The target is a bacterial guanylate kinase.

Target sequence: MIEKDKQSNIFIISGPSGVGKDTLMDIVAENNSDIVHIAITATTRKPRSNETNGINHYFYNEIDFKNLIDQKLLIEWAKVYDNFYGVPYSEITENLNINKKVLLRVDVQGAKRLKNIIPHSKFIFINAESEDDLILRLKKRHENSDTDIQNRINQSKSEINEADWFDYIVINYPDKIDKAVEELTKLLGLLK

Starting binder sequence: NTEEAYRRLRQIKEMLERDPKNAKEAAEKYIAVRQKYGGSDPEVIREFYDVRDLIMRLLRRNQ

This is the structural model for those sequences.
């Protein structure tokens, strides 16, 4: 259980796929590496050739992941397609204890679960300027099937409909990531 | 041992300063240090996360 007062230093970052959320968060964290931490997740997905256990993710087989669940070592977890993902309490509590602000990168369903667990945290939704902008971004990323692109568009529209319950919305305008970086940095309490 | 963990982590940082292309080797050394010397001292914890963040950033840029 994370104390109410410490929850104000936890930031739940969500937003539709393709909006540039990861890039935005990485820039903010690099600019403020002494006080900002992005939690990595535990997963049953196998590491890619360029990934290392304990660096990119904590990689477990399914049995060991279920042991993490049974030991209550994950604040939040879910099955995503064929793999489990979860956020270790240690990623949060250890970094709060060294006076860092902790950013959790989650999808909307993960954000909903965290709202019940750590409701006094700050919930931030990263959005595109418009649906047309988001659709364009998604099409640029996909080279394969039109059906896959349409499914991702529909999922993203569903996610955008959830934005209104978040505490803050940050718009990542085309070609203006510096503006979004400044806005997110202000929400973390790091600009004068 | 807190001081030994700290010394090993500084050696990893120095390795990366000399040649950032060593990021994959640094990651392997980091995991070994964390397994052997992981602890609860705040200064050691901070150094572990600082080194992990550096390695992750360099691995991303080296691609």

All structures and binding effects described here are inferred by computation, not observed in experiments.

The first step is Met56Arg, in the binder's third helix, where methionine rests against target Ile55. Predicted binding is essentially unchanged, so the starting sequence remains the working design. Arginine keeps the contact, probably through the hydrocarbon part of its side chain, while binder Ile31 loses target Asn53 and binder Ile45 loses target Ile98.

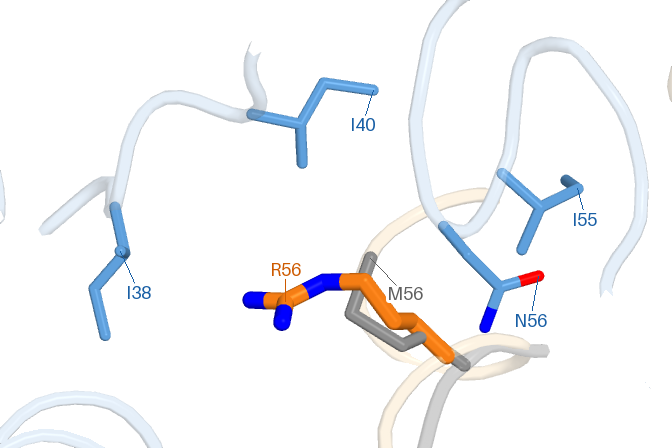
Met56Arg beside target Ile40 and Ile55, with the old side chain gray, the new one orange and target residues blue. These views use one predicted model apiece and draw its polar contacts as dashes; the text goes by what most predictions agree on, which may be fewer bonds.

Arg60His, further along that helix, replaces an arginine that forms a salt bridge with target Asp26. The variant comes out level in the prediction and is not kept. Histidine finds no lasting partner, which suggests that this bridge contributes little.

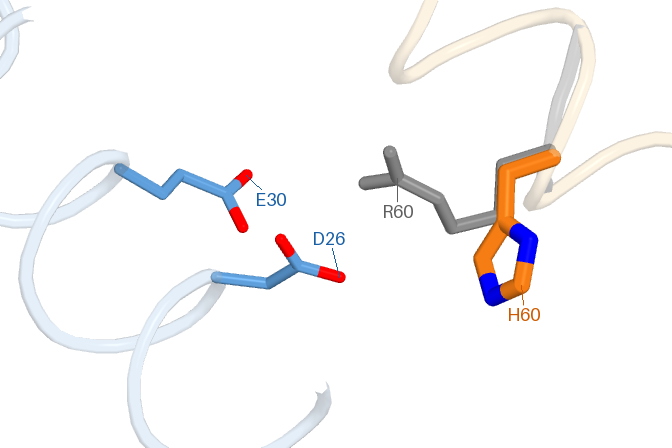
Arg60His with target Asp26 and Glu30.

Tyr49Phe removes the hydroxyl from a third-helix tyrosine that lies against target His37, Glu94 and Asn95 and hydrogen-bonds to Glu94. The change is predicted to diminish binding sharply, and the complex can no longer be modelled reliably. Since the ring remains, the likely cause is the loss of a hydrogen-bonding group in polar surroundings.

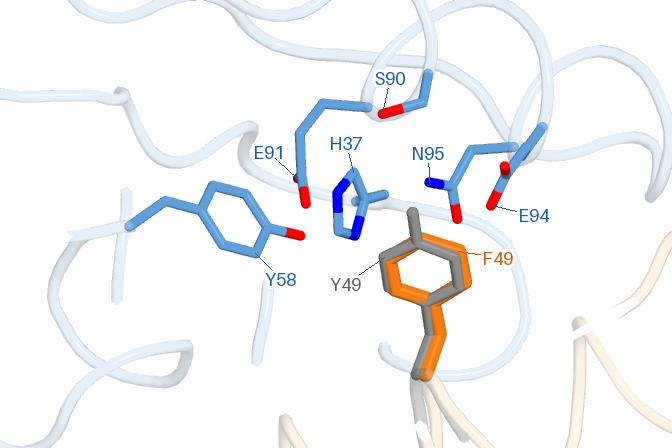
Tyr49Phe among target His37, Glu94 and Asn95.

At the start of the third helix, Pro42Met replaces a proline that only grazes target Ile98. The prediction hardly moves, and proline stays. Methionine reaches target Asn97 and binder Ile31 picks up target Thr52, but binder Ala27, Ile45 and Gln63 each lose a contact, so the gains and losses may cancel.

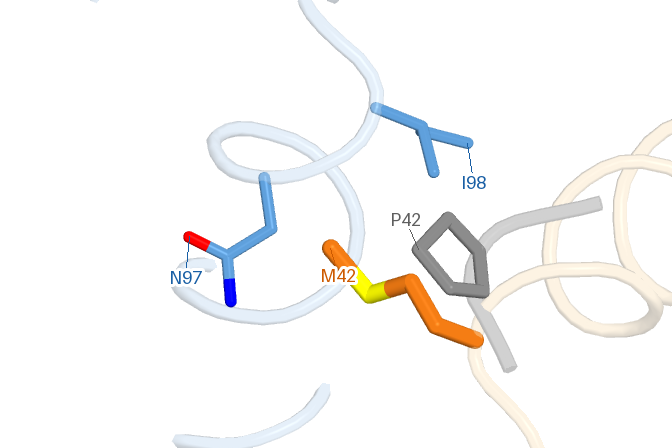
Pro42Met near target Asn97 and Ile98.

Arg52Glu reverses a charge in the middle of the third helix. The arginine lies along target Ile40 and Ile55, hydrogen-bonds to target Tyr58 and forms a salt bridge with target Glu91. This variant comes out far behind in the prediction, with no dependable placement on the target. Glutamate would offer less reach, no hydrogen-bond donor and a charge that repels Glu91.

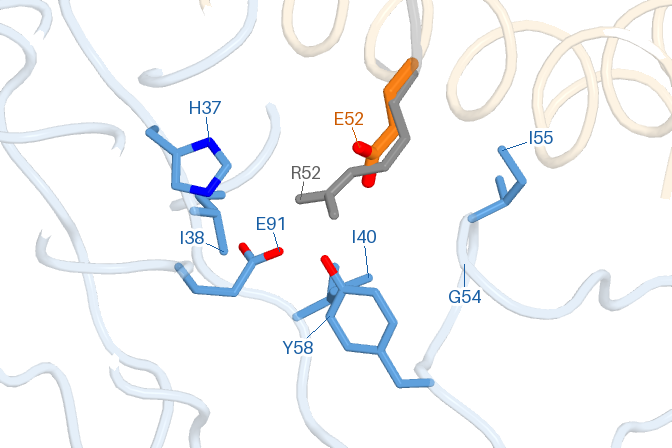
Arg52Glu laid onto the earlier design's pose, with target Ile40, Ile55, Tyr58 and Glu91.

The next step, Ile45Pro, alters a third-helix residue that sits against target Ile98. It is predicted to diminish binding greatly and leaves the binder's position uncertain. Proline has less hydrophobic reach and no backbone NH, so it may both give up the contact and distort the helix.

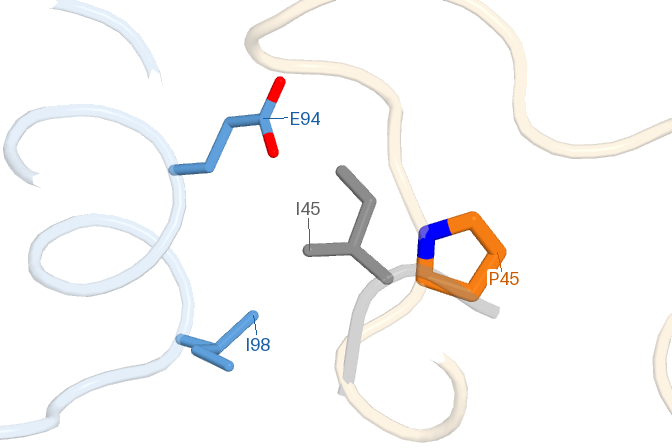
Ile45Pro laid onto the earlier design's pose, beside target Glu94 and Ile98.

Arg52Lys keeps the positive charge at the position that touches target Ile40, Ile55, Tyr58 and Glu91. It falls far behind in the prediction, without a trustworthy bound arrangement. Charge alone is evidently not enough: arginine's longer side chain and broad guanidinium group probably bridge these partners in a way that neither lysine nor glutamate can.

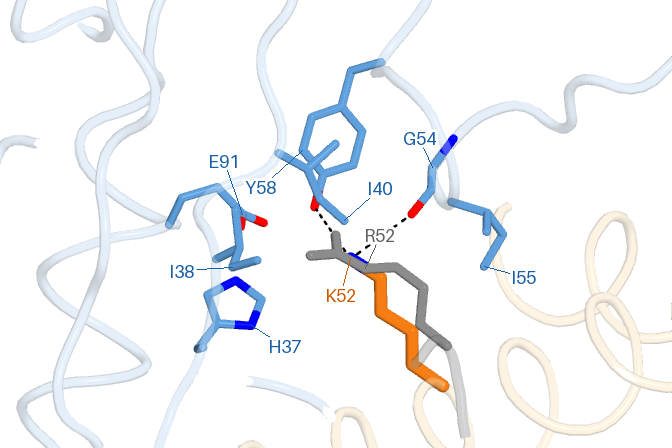
Arg52Lys with target Ile40, Ile55, Tyr58 and Glu91.

Arg46Lys makes the same exchange earlier in the helix. This arginine hydrogen-bonds to the backbone of target Asp34 and Ile98, leans on Ile98 and sits near the like charge of target Lys100. The prediction is about even, and the working design stands. Lysine still touches Ile98, but the hydrogen bonds disappear, as does binder Ile45's contact with Ile98, so these seem dispensable here.

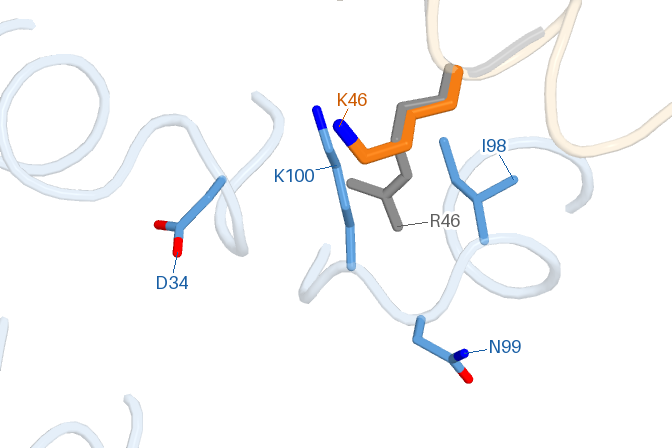
Arg46Lys near target Asp34, Ile98 and Lys100.

Leu58Ala trims a third-helix residue that has no consistent contact with the target. The change is predicted to boost binding and enters the working design. Alanine makes no lasting contact either, so the interface does not explain the gain; an effect on how the binder's own helices settle is possible.

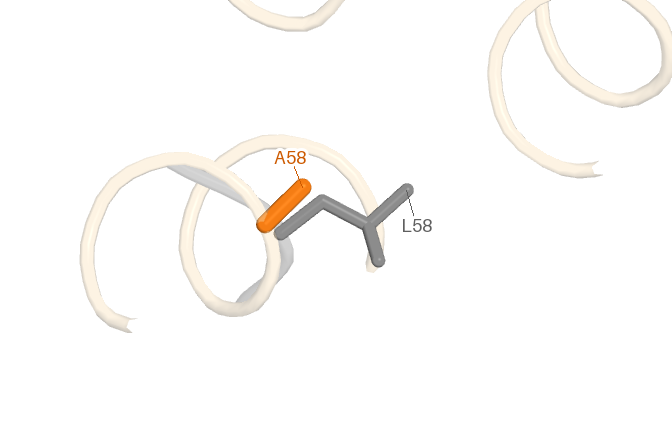
Leu58Ala, with no target residue close enough to be drawn.

Tyr30Ala/Ile31Leu/Asp50Glu comes next. In the second helix, Tyr30 touches target Ile55 and Ile31 touches target Asn53 and Gly54; in the third, Asp50 forms a salt bridge with target Lys100. The combination comes out ahead in the prediction, and all three changes are carried forward. Ala30 and Glu50 have no steady partners, while Leu31 meets target Asn53 and Tyr58.

Elsewhere, binder Ile45 gains target Glu94, binder Leu59 gains target Thr52, and binder Arg52 hydrogen-bonds to target His37. Binder Arg46 is no longer close to target Lys100, and binder Ala27 and Tyr49 shed some packing. The binder may be seated better overall, but no single change can take the credit.

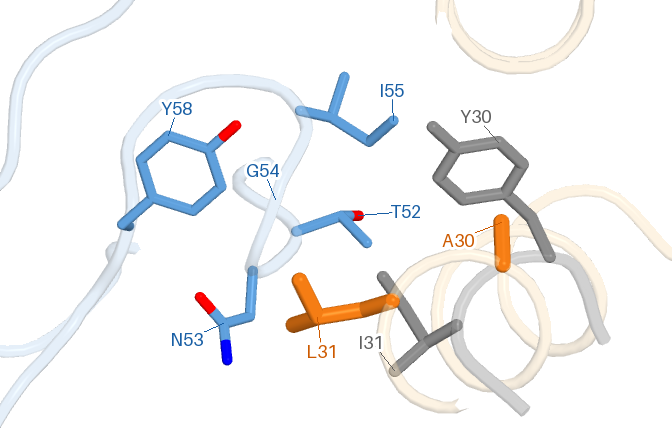
Tyr30Ala and Ile31Leu beside target Asn53, Gly54, Ile55 and Tyr58.

Ile55Phe enlarges the binder's Ile55, a third-helix residue that meets the target's own Ile55. Predicted binding drops steeply, and the change is discarded. The ring touches target Thr52 and Ile55, but binder Leu59 loses both, suggesting that the extra bulk displaces it. A new hydrogen bond from binder Tyr49 to target Asn95 and a salt bridge from binder Asp53 to target Lys100 do not compensate.

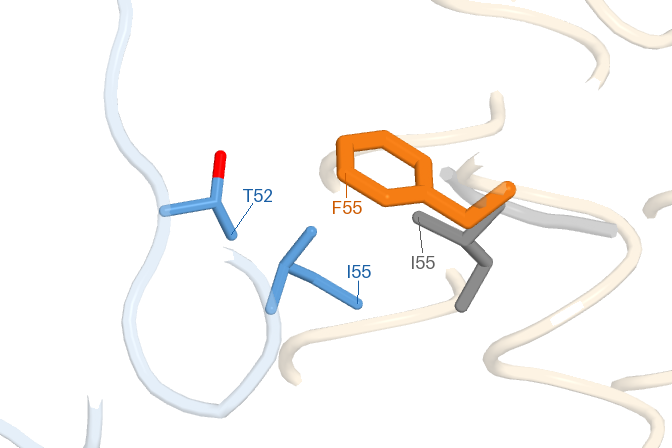
Ile55Phe against target Thr52 and Ile55.

Arg46Lys/Arg52Lys/Arg57Leu replaces three arginines of the third helix. Arg46 rests on target Ile98, Arg52 engages target His37, Ile40, Ile55, Tyr58 and Glu91, and Arg57 forms a salt bridge with target Glu30. The set comes out far behind in the prediction. Lys46 only brushes Ile98, and Leu57 loses the bridge. Lys52 retains Tyr58 and Glu91 and bonds to the backbone of target Gly54, but gives up His37 and both isoleucines. Given the earlier single changes, Arg52Lys is the likeliest cause, although Arg57Leu is not tested alone.

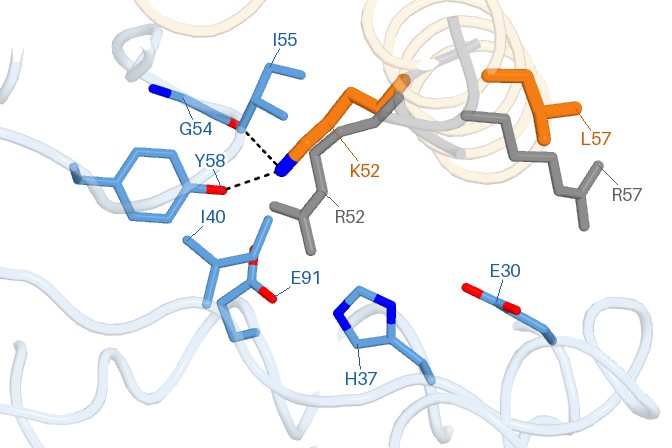
Arg52Lys and Arg57Leu with target Glu30, Ile40, Ile55, Tyr58 and Glu91.

Tyr49Met puts a flexible, nonpolar side chain in place of the tyrosine, which now lies against target His37 and Asn95 and bonds to target Glu94. This is predicted to diminish binding severely. Methionine only skims target His37, Asn95, Ile98 and Lys100, presumably because it supplies neither a flat ring nor a hydroxyl. Binder Arg34 gains bonds to target Tyr58 and Glu91 without making up the loss.

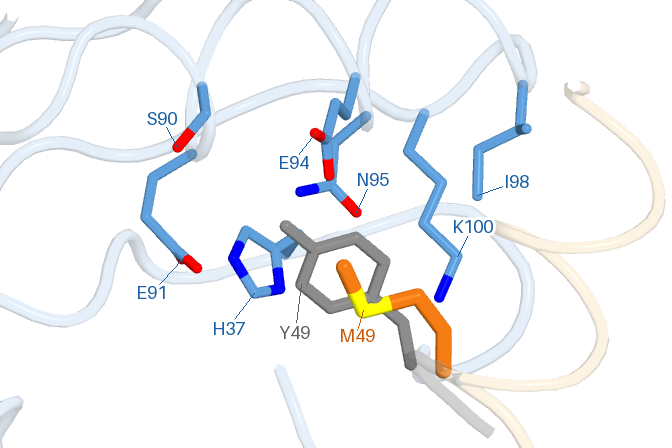
Tyr49Met among target His37, Glu94, Asn95, Ile98 and Lys100.

Leu31Asn/Tyr49Glu/Gln63Thr alters the leucine on target Asn53 and Tyr58, the tyrosine on target His37, Glu94 and Asn95, and the terminal glutamine, currently without a steady partner. The variant trails by a wide margin in the prediction. Asn31 bonds to the backbone of target Asn53 but loses Tyr58, and Thr63 stays unengaged. Glu49 bonds to target Asn95 and touches Ile98, yet brings a negative charge close to target Glu91. Losing the tyrosine and adding this repulsion is a plausible cause, though the changes cannot be separated.

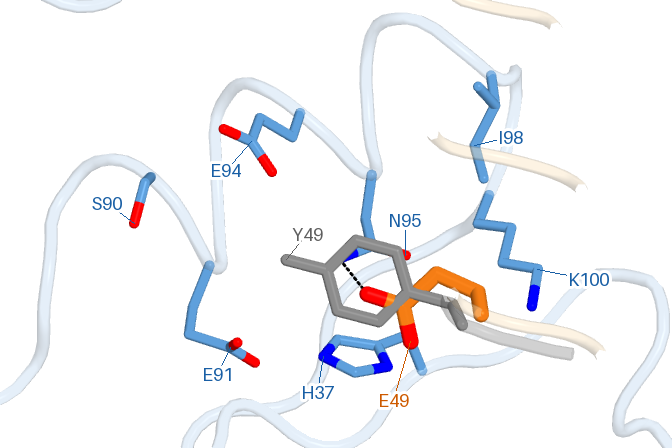
Tyr49Glu among target His37, Glu91, Glu94, Asn95 and Ile98.

Met56Arg is now tried in the updated working design, where methionine still rests on target Ile55. This time it comes out ahead in the prediction and is adopted. Arginine makes the same contact, so the contacts do not explain the gain. The contrast with the first step suggests that its benefit depends on the changes adopted since.

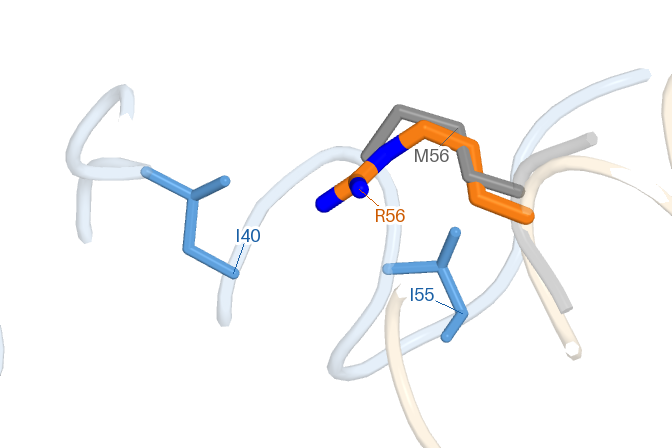
Met56Arg beside target Ile40 and Ile55.

Tyr49His offers a smaller, polar ring in place of the tyrosine that touches target His37 and Asn95 and bonds to Glu94. A large loss of binding is predicted. Histidine keeps His37 and hydrogen-bonds to Asn95, but appears too short to reach Glu94. Binder Arg34 gains a hydrogen bond to target Ser90, while binder Arg57 loses one to target Ser33.

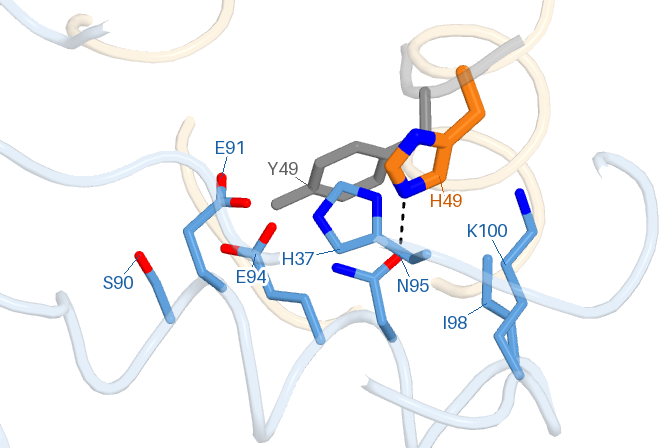
Tyr49His among target His37, Glu94 and Asn95.

Tyr49Asn exchanges the same tyrosine, with the same partners, for a short amide. It comes out behind in the prediction, though less so than histidine. Asparagine only hydrogen-bonds to target Asn95, and binder Arg57 again loses target Ser33. The contacts do not explain the milder loss, but every replacement tried fits a site that prefers a ring and a far-reaching hydroxyl together.

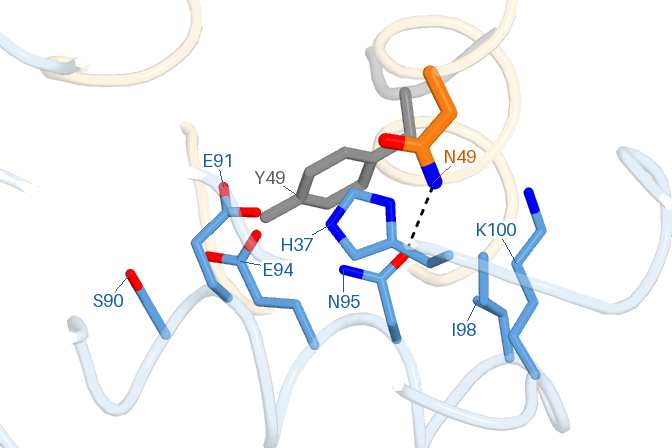
Tyr49Asn among target His37, Glu94 and Asn95.

Pro42Ile replaces the proline that lightly touches target Ile98. Predicted binding stays about the same, and the change is not kept. Isoleucine settles against target Asn97 and Ile98, but as with methionine, added contact at this edge seems to matter little.

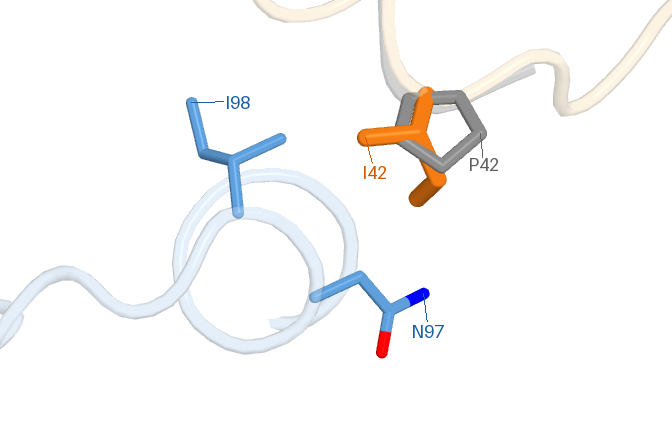
Pro42Ile near target Asn97 and Ile98.

The best design carries Tyr30Ala/Ile31Leu/Asp50Glu/Met56Arg/Leu58Ala. It comes out far ahead of the start in the prediction, with a confidently modelled interface.

Final binder sequence: NTEEAYRRLRQIKEMLERDPKNAKEAAEKALAVRQKYGGSDPEVIREFYEVRDLIRRALRRNQ

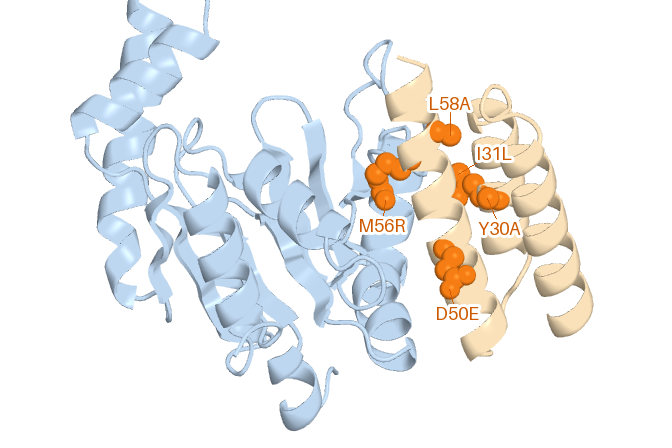
The whole final complex, with the target pale blue, the binder pale orange and side chains that differ from the start as orange spheres.

Against this target, the predictions favor an interface carried by the binder's third helix, above all Tyr49 and Arg52. Position 49 calls for tyrosine, with its ring against target His37 and Asn95 and its hydroxyl bonded to Glu94. Position 52 calls for arginine, lying along target Ile40 and Ile55 while reaching Tyr58 and Glu91. Around them, the favored design uses aliphatic side chains: binder Ile45 on target Ile98, binder Ile55 and Leu59 on target Ile55, and binder Leu31 on target Asn53 and Tyr58. Alanine is preferred at binder position 58 and, with the other adopted changes present, arginine at 56.

Binder positions 42, 46 and 60 tolerate the single changes tried, and neither extra contact at 42 nor the salt bridge at 60 appears decisive. The predictions argue against replacing binder Tyr49 or Arg52, even conservatively, and against proline at binder position 45, a bulky ring at 55, or acidic side chains facing target Glu91.